# Side-chain changes in a minibinder against dihydroneopterin aldolase

A phenylalanine, the first of an adjacent pair on a β-strand, lies at the center of the site considered here on 7,8-dihydroneopterin aldolase from Bacteroidota, an enzyme of folate biosynthesis. Its partner is a 91-residue minibinder. All structures, and all verdicts on whether a swap helps, harms or spares binding, come from computation rather than measurement.

Target sequence: MVKIELKGLEFFAYHGVYSEEQKSGNDFLIDLCVEGDFEKAVQNDDLAGTIDYEALYELIAIEMQTPSKLLEHVVGRILDQVVARYAEIKAITVAIEKLNPPIKGKCKATRVTISKEI

Starting binder: GIKISFKDFIYFEFKLDDNGILQATARFRDEEGNIDLSEVIDEVKELFIEFIEEQGFEVLKAIPLFASRRKDEDGDKEIDVSIKFSVREID

Here is the predicted structure of the unmutated complex.
């Protein structure tokens, strides 16, 4: 099993429960980790045996353009789209951070993570 | 403040549907990788409003969708911006 990760993808978007967030936006970071059978890439330097990082980014970017109230919903949509596209995935983790969140106290980010074994 | 003109775009596109919804996307170079995403989406929004109105449409609503940092095949830093407009043809 091989892990493929995109770490710290940066977005500005309009997800959030509060109307101010939905109007003014927030900075977000996305992490994606997929695990799967990429034996051909490991054994034979075969591009057909791995997943295109740019394609993963584009899937995430599409989902980030549709605002959701809950970050759980955002990561759930990303997970569903990635799994639907790539049958070789056996495990996936998606995390989203909202930077400088509107909560009491000094907080660098709130983070929601979803994981699924297939 | 950042100022953006159409000459700064690598790519931009407008797609208008039958319901008066105009999907606008733009991509531009961020050589230093430090352009503020919230600031740039506001500048692109204002620039696109002016352009759309020059084309004979009234902008009824402007809904920023996102901005993101990316790299091209050579590793050069870029920014994508997406904005949705509700428009009405003036005549």
């Amino acid at each position: 099993m091989v892990k493929i990760e995109l770490k710290g993808l940066e977005f500005f978007a309009y997800h959030g429960v509060y109307s101010e967030e939905q109007k003014s936006g927030n900075d977000f970071l996305i992490d994606l980790c997929v695990e799967g059978d990429f034996e051909k890439a490991v054994q034979n330097d075969d591009l057909a045996g791995t997943i295109d990082y740019e394609a993963l980014y584009e899937l995430i970017a599409i989902e980030m353009q549709t605002p959701s109230k809950l970050l759980e919903h955002v990561v759930g949509r990303i997970l569903d789209q990635v799994v639907a596209r790539y049958a070789e995935i056996k495990a996936i983790t998606v995390a989203i951070e909202k930077l400088n969140p509107p909560i009491k106290g000094k907080c660098k980010a709130t983070r929601v993570t979803i994981s699924k074994e297939i | 403040g950042i100022k953006i003109s159409f000459k700064d775009f690598i790519y931009f596109e407008f797609k208008l549907d039958d319901n008066g919804i105009l999907q606008a996307t733009a991509r531009f170079r961020d050589e230093e990788g430090n352009i503020d995403l919230s600031e740039v989406i506001d500048e692109v929004k204002e620039l696109f409003i002016e352009f759309i109105e020059e084309q004979g449409f009234e902008v009824l609503k402007a809904i920023p969708l996102f901005a993101s940092r990316r790299k091209d095949e050579d590793g050069d830093k870029e920014i994508d911006v997406s904005i949705k407009f509700s428009v009405r043809e003036i005549d």

That central residue is the target's Phe11. In the starting model, the binder's third strand pairs with the target backbone at Glu10 and Phe12, while its first helix lies against Phe11 and Phe12. Nearby are the target's loop residue Tyr14 and a helical surface running from Tyr57 to Gln65. Every swap is in the binder, and each mutant is compared with the working design, the best found up to that point.

## 1. A67N and S68R

Together, A67N and S68R sharply reduce predicted binding. In the binder's third strand, Ala67 forms a backbone hydrogen bond with the target's Phe12, while Ser68 rests against Phe11 and hydrogen-bonds to Tyr57. The mutant has no reliable bound arrangement. Larger polar side chains may crowd the paired strands, but their effects cannot be separated.

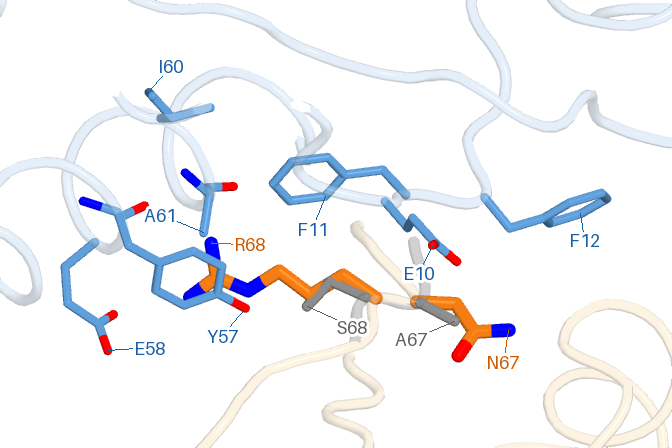
A67N and S68R overlaid on the earlier pose near target Phe11, Phe12 and Tyr57, with old side chains gray, new ones orange and target residues blue. Only one of the repeated predictions is pictured each time, with dashes for its possible hydrogen bonds; some don't hold up in repeat predictions, and the text doesn't count them.

## 2. L37V and F66H

The combination of L37V and F66H is computed to be strongly unfavorable. The binder's helical Leu37 covers the target's Phe11 and Phe12, and its strand residue Phe66 bridges Phe11, Ala61 and Gln65. The mutant cannot be placed with confidence. Valine is shorter and histidine more polar, so either could weaken this largely nonpolar contact.

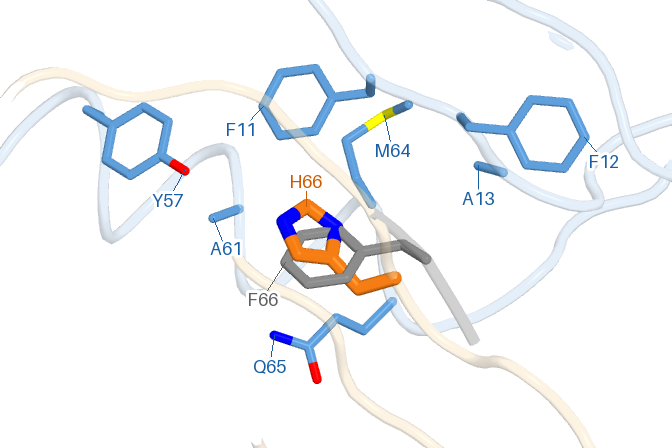
F66H overlaid on the earlier pose among target Phe11, Ala61, Met64 and Gln65.

## 3. A67M

With A67M alone, predicted binding falls steeply. No dependable complex emerges, although the only contact of binder Ala67 is its backbone bond to target Phe12, which methionine could in principle also make. Perhaps the longer side chain finds no room where the strands meet.

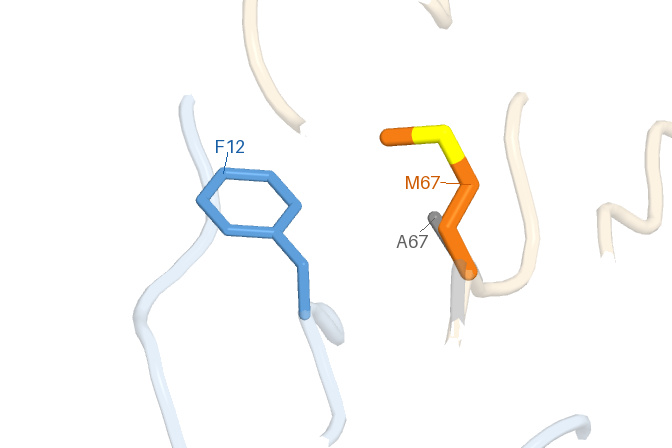
A67M beside target Phe12.

## 4. F66P

F66P is computed to be highly unfavorable. It removes the binder ring that touches the target's Phe11, Ala61 and Gln65, and the binding position becomes uncertain. Proline lacks a backbone NH and fits poorly in β-strands, so it probably distorts the pairing strand as well. The starting binder remains the working design.

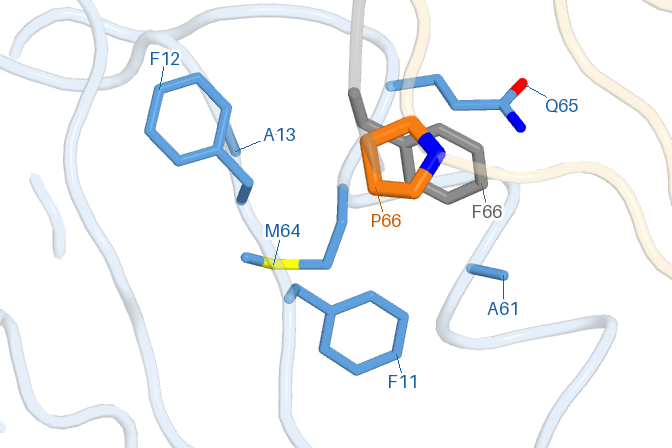
F66P with target Phe11, Ala13, Ala61, Met64 and Gln65.

## 5. S38K and S68G

Predicted binding is improved by S38K and S68G. On the binder's helix, Lys38 keeps serine's contact with the target's Phe12 and reaches far enough to hydrogen-bond to the backbone of Ser24. Gly68 gives up the hydrogen bond to Tyr57 and only grazes Glu10, Phe11 and Tyr57.

The serine hydroxyl at 68 therefore appears dispensable. The gain could come from lysine's reach or from a closer fit permitted by glycine. Both swaps enter the working design.

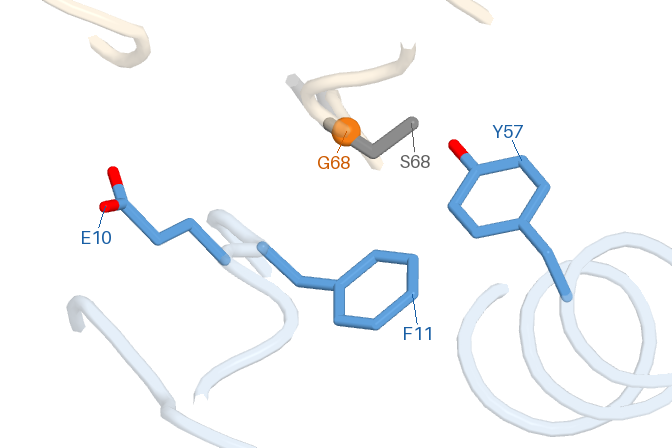
S68G near target Glu10, Phe11 and Tyr57.

## 6. F66L

F66L on its own is computed to be favorable. The binder's Phe66 now touches the target's Phe11, Ala61, Met64 and Gln65; leucine preserves all of these contacts and adds Ala13. A branched aliphatic side chain probably settles between the target's strand and helix better than a flat ring, while remaining hydrophobic. Leu66 is carried forward.

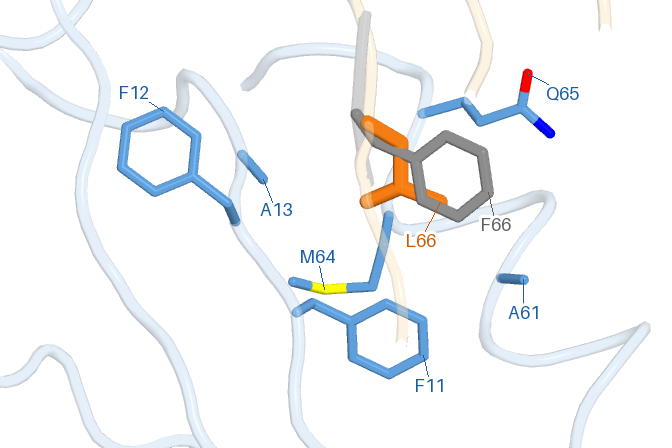
F66L among target Phe11, Ala13, Ala61, Met64 and Gln65.

## 7. L65F

One position earlier on the strand, L65F greatly reduces predicted binding. The binder's Leu65 lies against the target's Gln65, whereas phenylalanine meets Tyr14 instead. An aromatic pairing might look attractive, but the result suggests that it does not make up for leucine's fit in this spot. The working design keeps leucine.

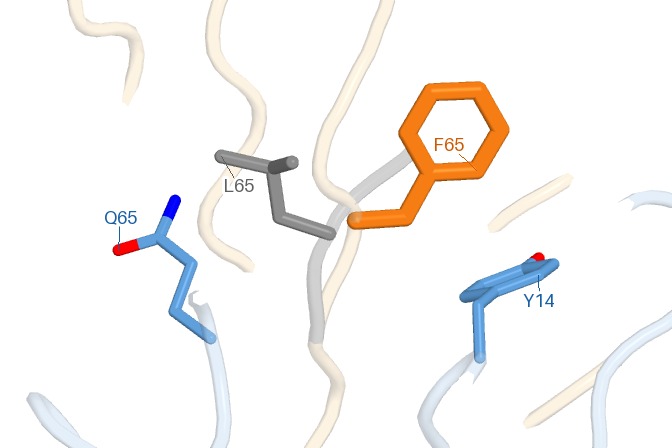
L65F with target Tyr14 and Gln65.

## 8. E13K and D80Q

E13K and D80Q together improve predicted binding. Binder position 13, in the first strand, makes no persistent target contact with either side chain. In the fourth strand, Asp80 brushes the target's Tyr57, and Gln80 loses even that.

Direct contacts do not explain the gain. Both swaps make the binder less negative, which might suit a site bearing Glu10 and Glu58, or they might help the binder's own fold. Both join the working design.

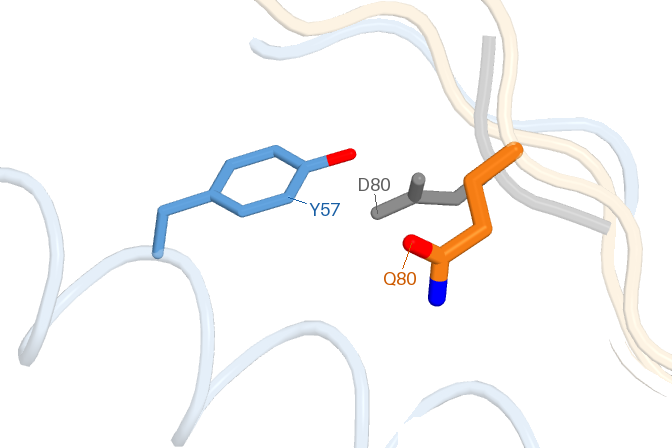
D80Q near target Tyr57.

## 9. A67S

A67S brings a large drop in predicted binding. Binder Ala67 is backbone-bonded to target Phe12, but the serine mutant yields no trustworthy placement. Serine adds only a hydroxyl, so bulk alone is an unlikely explanation. Taken with the methionine result, this suggests that the position needs a side chain both small and nonpolar.

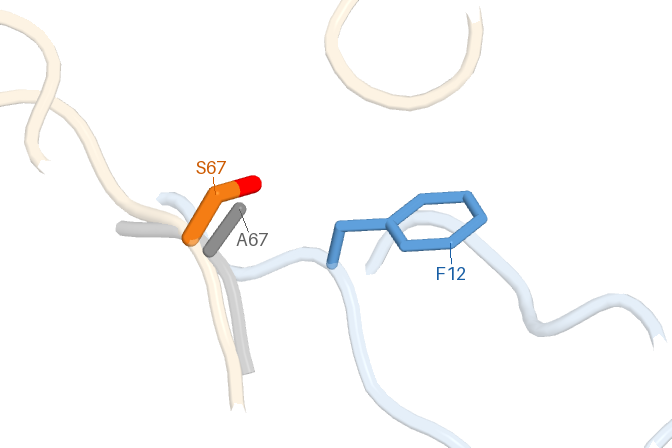
A67S beside target Phe12.

## 10. S82N and K84Q

Predicted binding is essentially unchanged by S82N and K84Q, both in the binder's fourth strand. Asn82 sits more fully against the target's Gln65 than Ser82, which by now only skims it. Neither lysine nor glutamine at 84 engages the target consistently. This edge of the interface seems tolerant of modest polar swaps, and neither is retained.

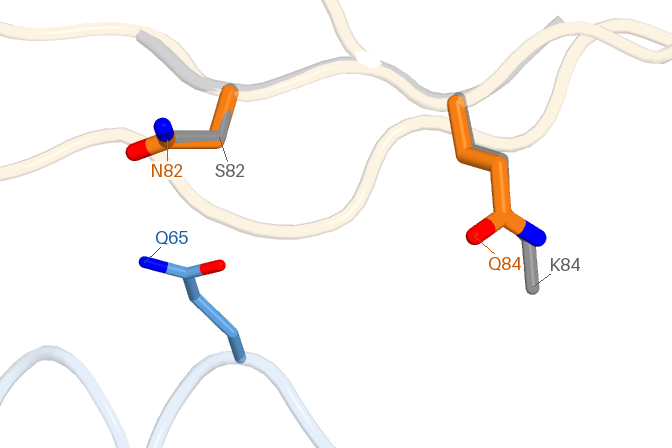
S82N and K84Q with target Gln65.

## 11. K38R and R69M

Pairing K38R with R69M is computed to be very unfavorable. Binder Arg38 preserves the contact with target Phe12 and hydrogen-bonds to the Ser24 backbone. Met69 keeps the backbone-mediated bonds to Glu10 and Tyr57, but loses arginine's side-chain contact and salt bridge with Glu10. Elsewhere, binder Leu66 parts from Ala13, and binder Arg27 gains a salt bridge to Glu58.

Losing the charge opposite Glu10 is the likeliest cause, although no mutant isolates it.

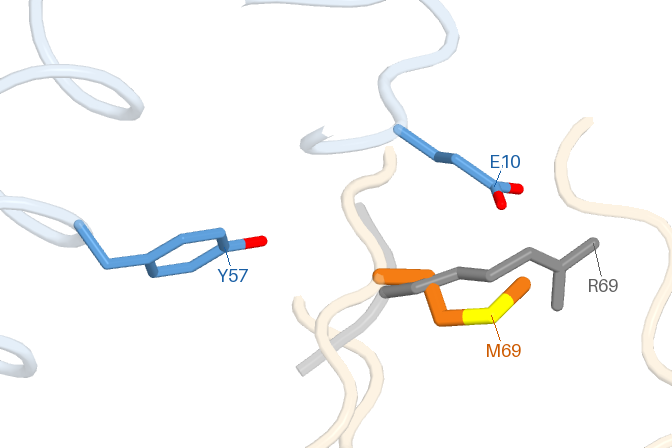
R69M with target Glu10 and Tyr57.

## 12. I41L and I83V

The conservative swaps I41L and I83V leave predicted binding about where it was. On the binder's helix, Ile41 lightly brushes the target's Phe12 and Tyr14, while Leu41 makes firmer contact with Tyr14. Position 83, in the fourth strand, has no lasting target contact either way. The salt bridge from binder Arg27 to target Glu58 reappears. These additions bring no evident net benefit, and the working design stands.

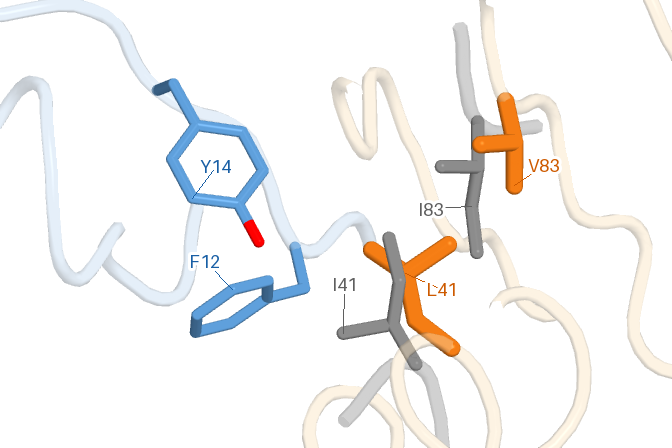
I41L and I83V with target Phe12 and Tyr14.

## 13. L37A and S82P

Predicted binding is severely reduced with L37A and S82P, and no convincing complex is obtained. Alanine removes most of the binder side chain covering the target's Phe11 and Phe12. Ser82 has only a glancing contact with Gln65, but proline there could disrupt the binder's fourth strand. Either lost coverage or a damaged fold could account for the result.

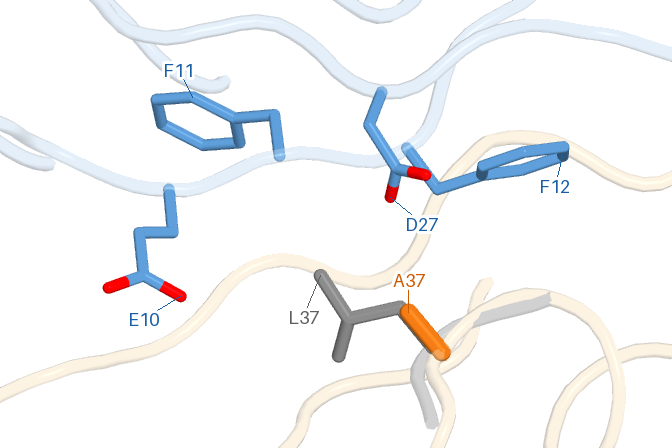
L37A overlaid on the earlier pose near target Glu10, Phe11, Phe12 and Asp27.

## 14. L66F and A67L

L66F with A67L is computed to be deeply unfavorable. Binder Leu66 fills the space between the target's Phe11, Ala13 and helix, and Ala67 pairs with Phe12; the mutant's position cannot be established. Earlier designs form a modelled complex with Phe66, albeit a less favorable one, so suspicion falls mainly on Leu67. As with methionine, a hydrophobic side chain may simply be too large here.

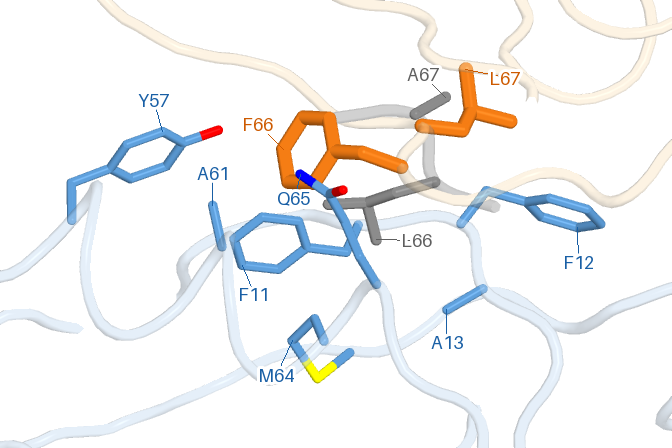
L66F and A67L overlaid on the earlier pose near target Phe11, Phe12, Ala13, Ala61 and Met64.

## 15. K38W and L65M

K38W and L65M cause a major loss of predicted binding. Binder Trp38 only grazes the target's Phe12, which lysine lies against. Leu65, here in light contact with the target's Phe12, Ala13, Tyr14, Met64 and Gln65, gives way to a methionine that leans on Tyr14. The binder shifts, and its Pro64 loses contact with Tyr14.

Both replacements tried at 65 thus engage Tyr14 and accompany a decline, although the bulky tryptophan may share responsibility here.

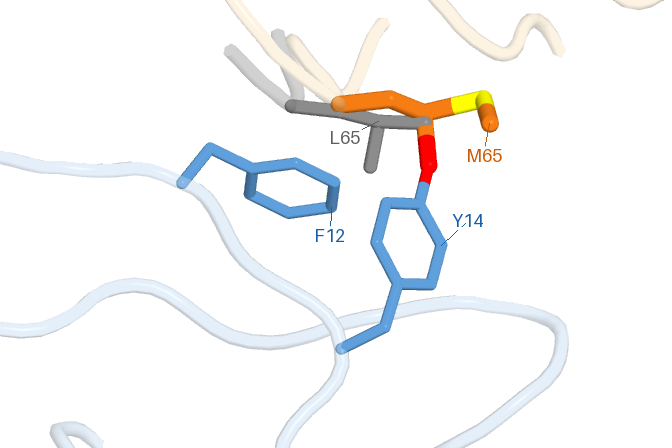
L65M with target Phe12 and Tyr14, the earlier binder overlaid on the new pose.

## 16. L37H and A67I

With L37H and A67I, predicted binding is again much reduced. Binder His37 touches the target's Phe12 but no longer Phe11, while Ile67 retains the backbone bond to Phe12. The binder also loses the contacts of Lys38 with Phe12 and Leu66 with Ala13, along with the backbone bond from Arg69 to Tyr57.

New contacts form, from binder Gln23 and Ser82 to target Gln65 and from binder Arg27 to target Glu58. They apparently cannot offset a loosened center, which either swap could cause.

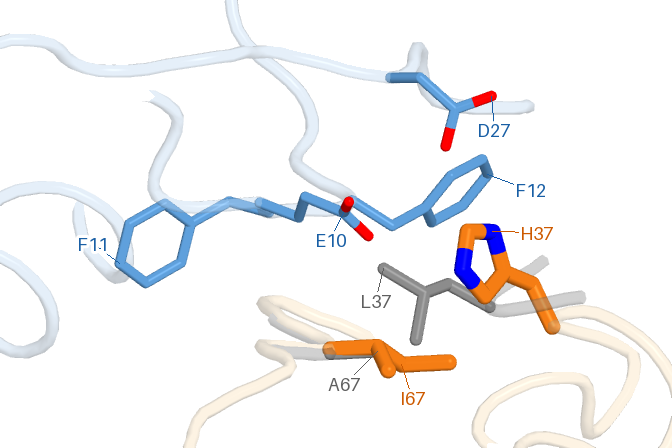
L37H and A67I near target Glu10, Phe11, Phe12 and Asp27.

## What the target favors

The best design overall is mutant 8, carrying E13K, S38K, F66L, S68G and D80Q. Its predicted binding is greatly improved over the start, and its interface is modelled with confidence.

Final binder: GIKISFKDFIYFKFKLDDNGILQATARFRDEEGNIDLKEVIDEVKELFIEFIEEQGFEVLKAIPLLAGRRKDEDGDKEIQVSIKFSVREID

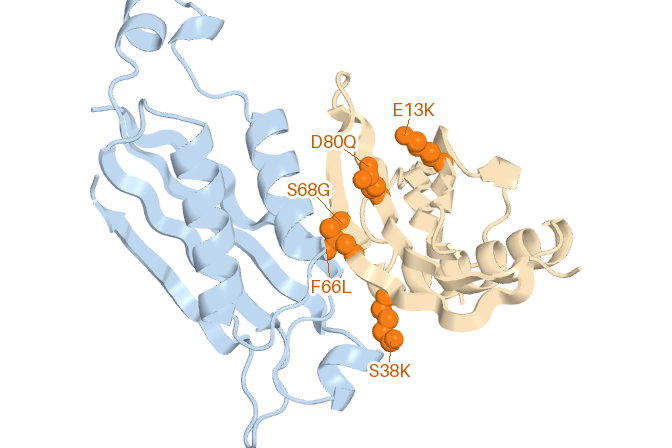
The final complex, with the target pale blue, the binder pale orange and side chains that differ from the start as orange spheres.

The predictions favor a binder strand whose backbone pairs with the target's Glu10 and Phe12, through binder positions 69 and 67. Position 67 is best left as alanine, and glycine is accommodated at 68. Leucine is preferred at 66, between the target's Phe11, Ala13, Ala61, Met64 and Gln65, and also at 65, with Pro64 resting against target Tyr14.

On the binder's helix, the favored arrangement has Leu37 covering both target phenylalanines and Lys38 alongside Phe12. Positive side chains complement the acidic flank: binder Arg69 pairs with Glu10, while Arg70 lies against Tyr57 and pairs with Glu58. The evidence for 37, 38 and 69 comes from paired swaps, and positions 64 and 70 are untested.

The predictions argue against larger or more polar residues at 67, proline in the pairing strand and phenylalanine at 65. More tentatively, they disfavor a shorter or polar residue at 37, tryptophan at 38 and loss of the charge at 69. Extra contacts around the rim show no computed benefit that would justify disturbing the fit around the target's Phe11 and Phe12.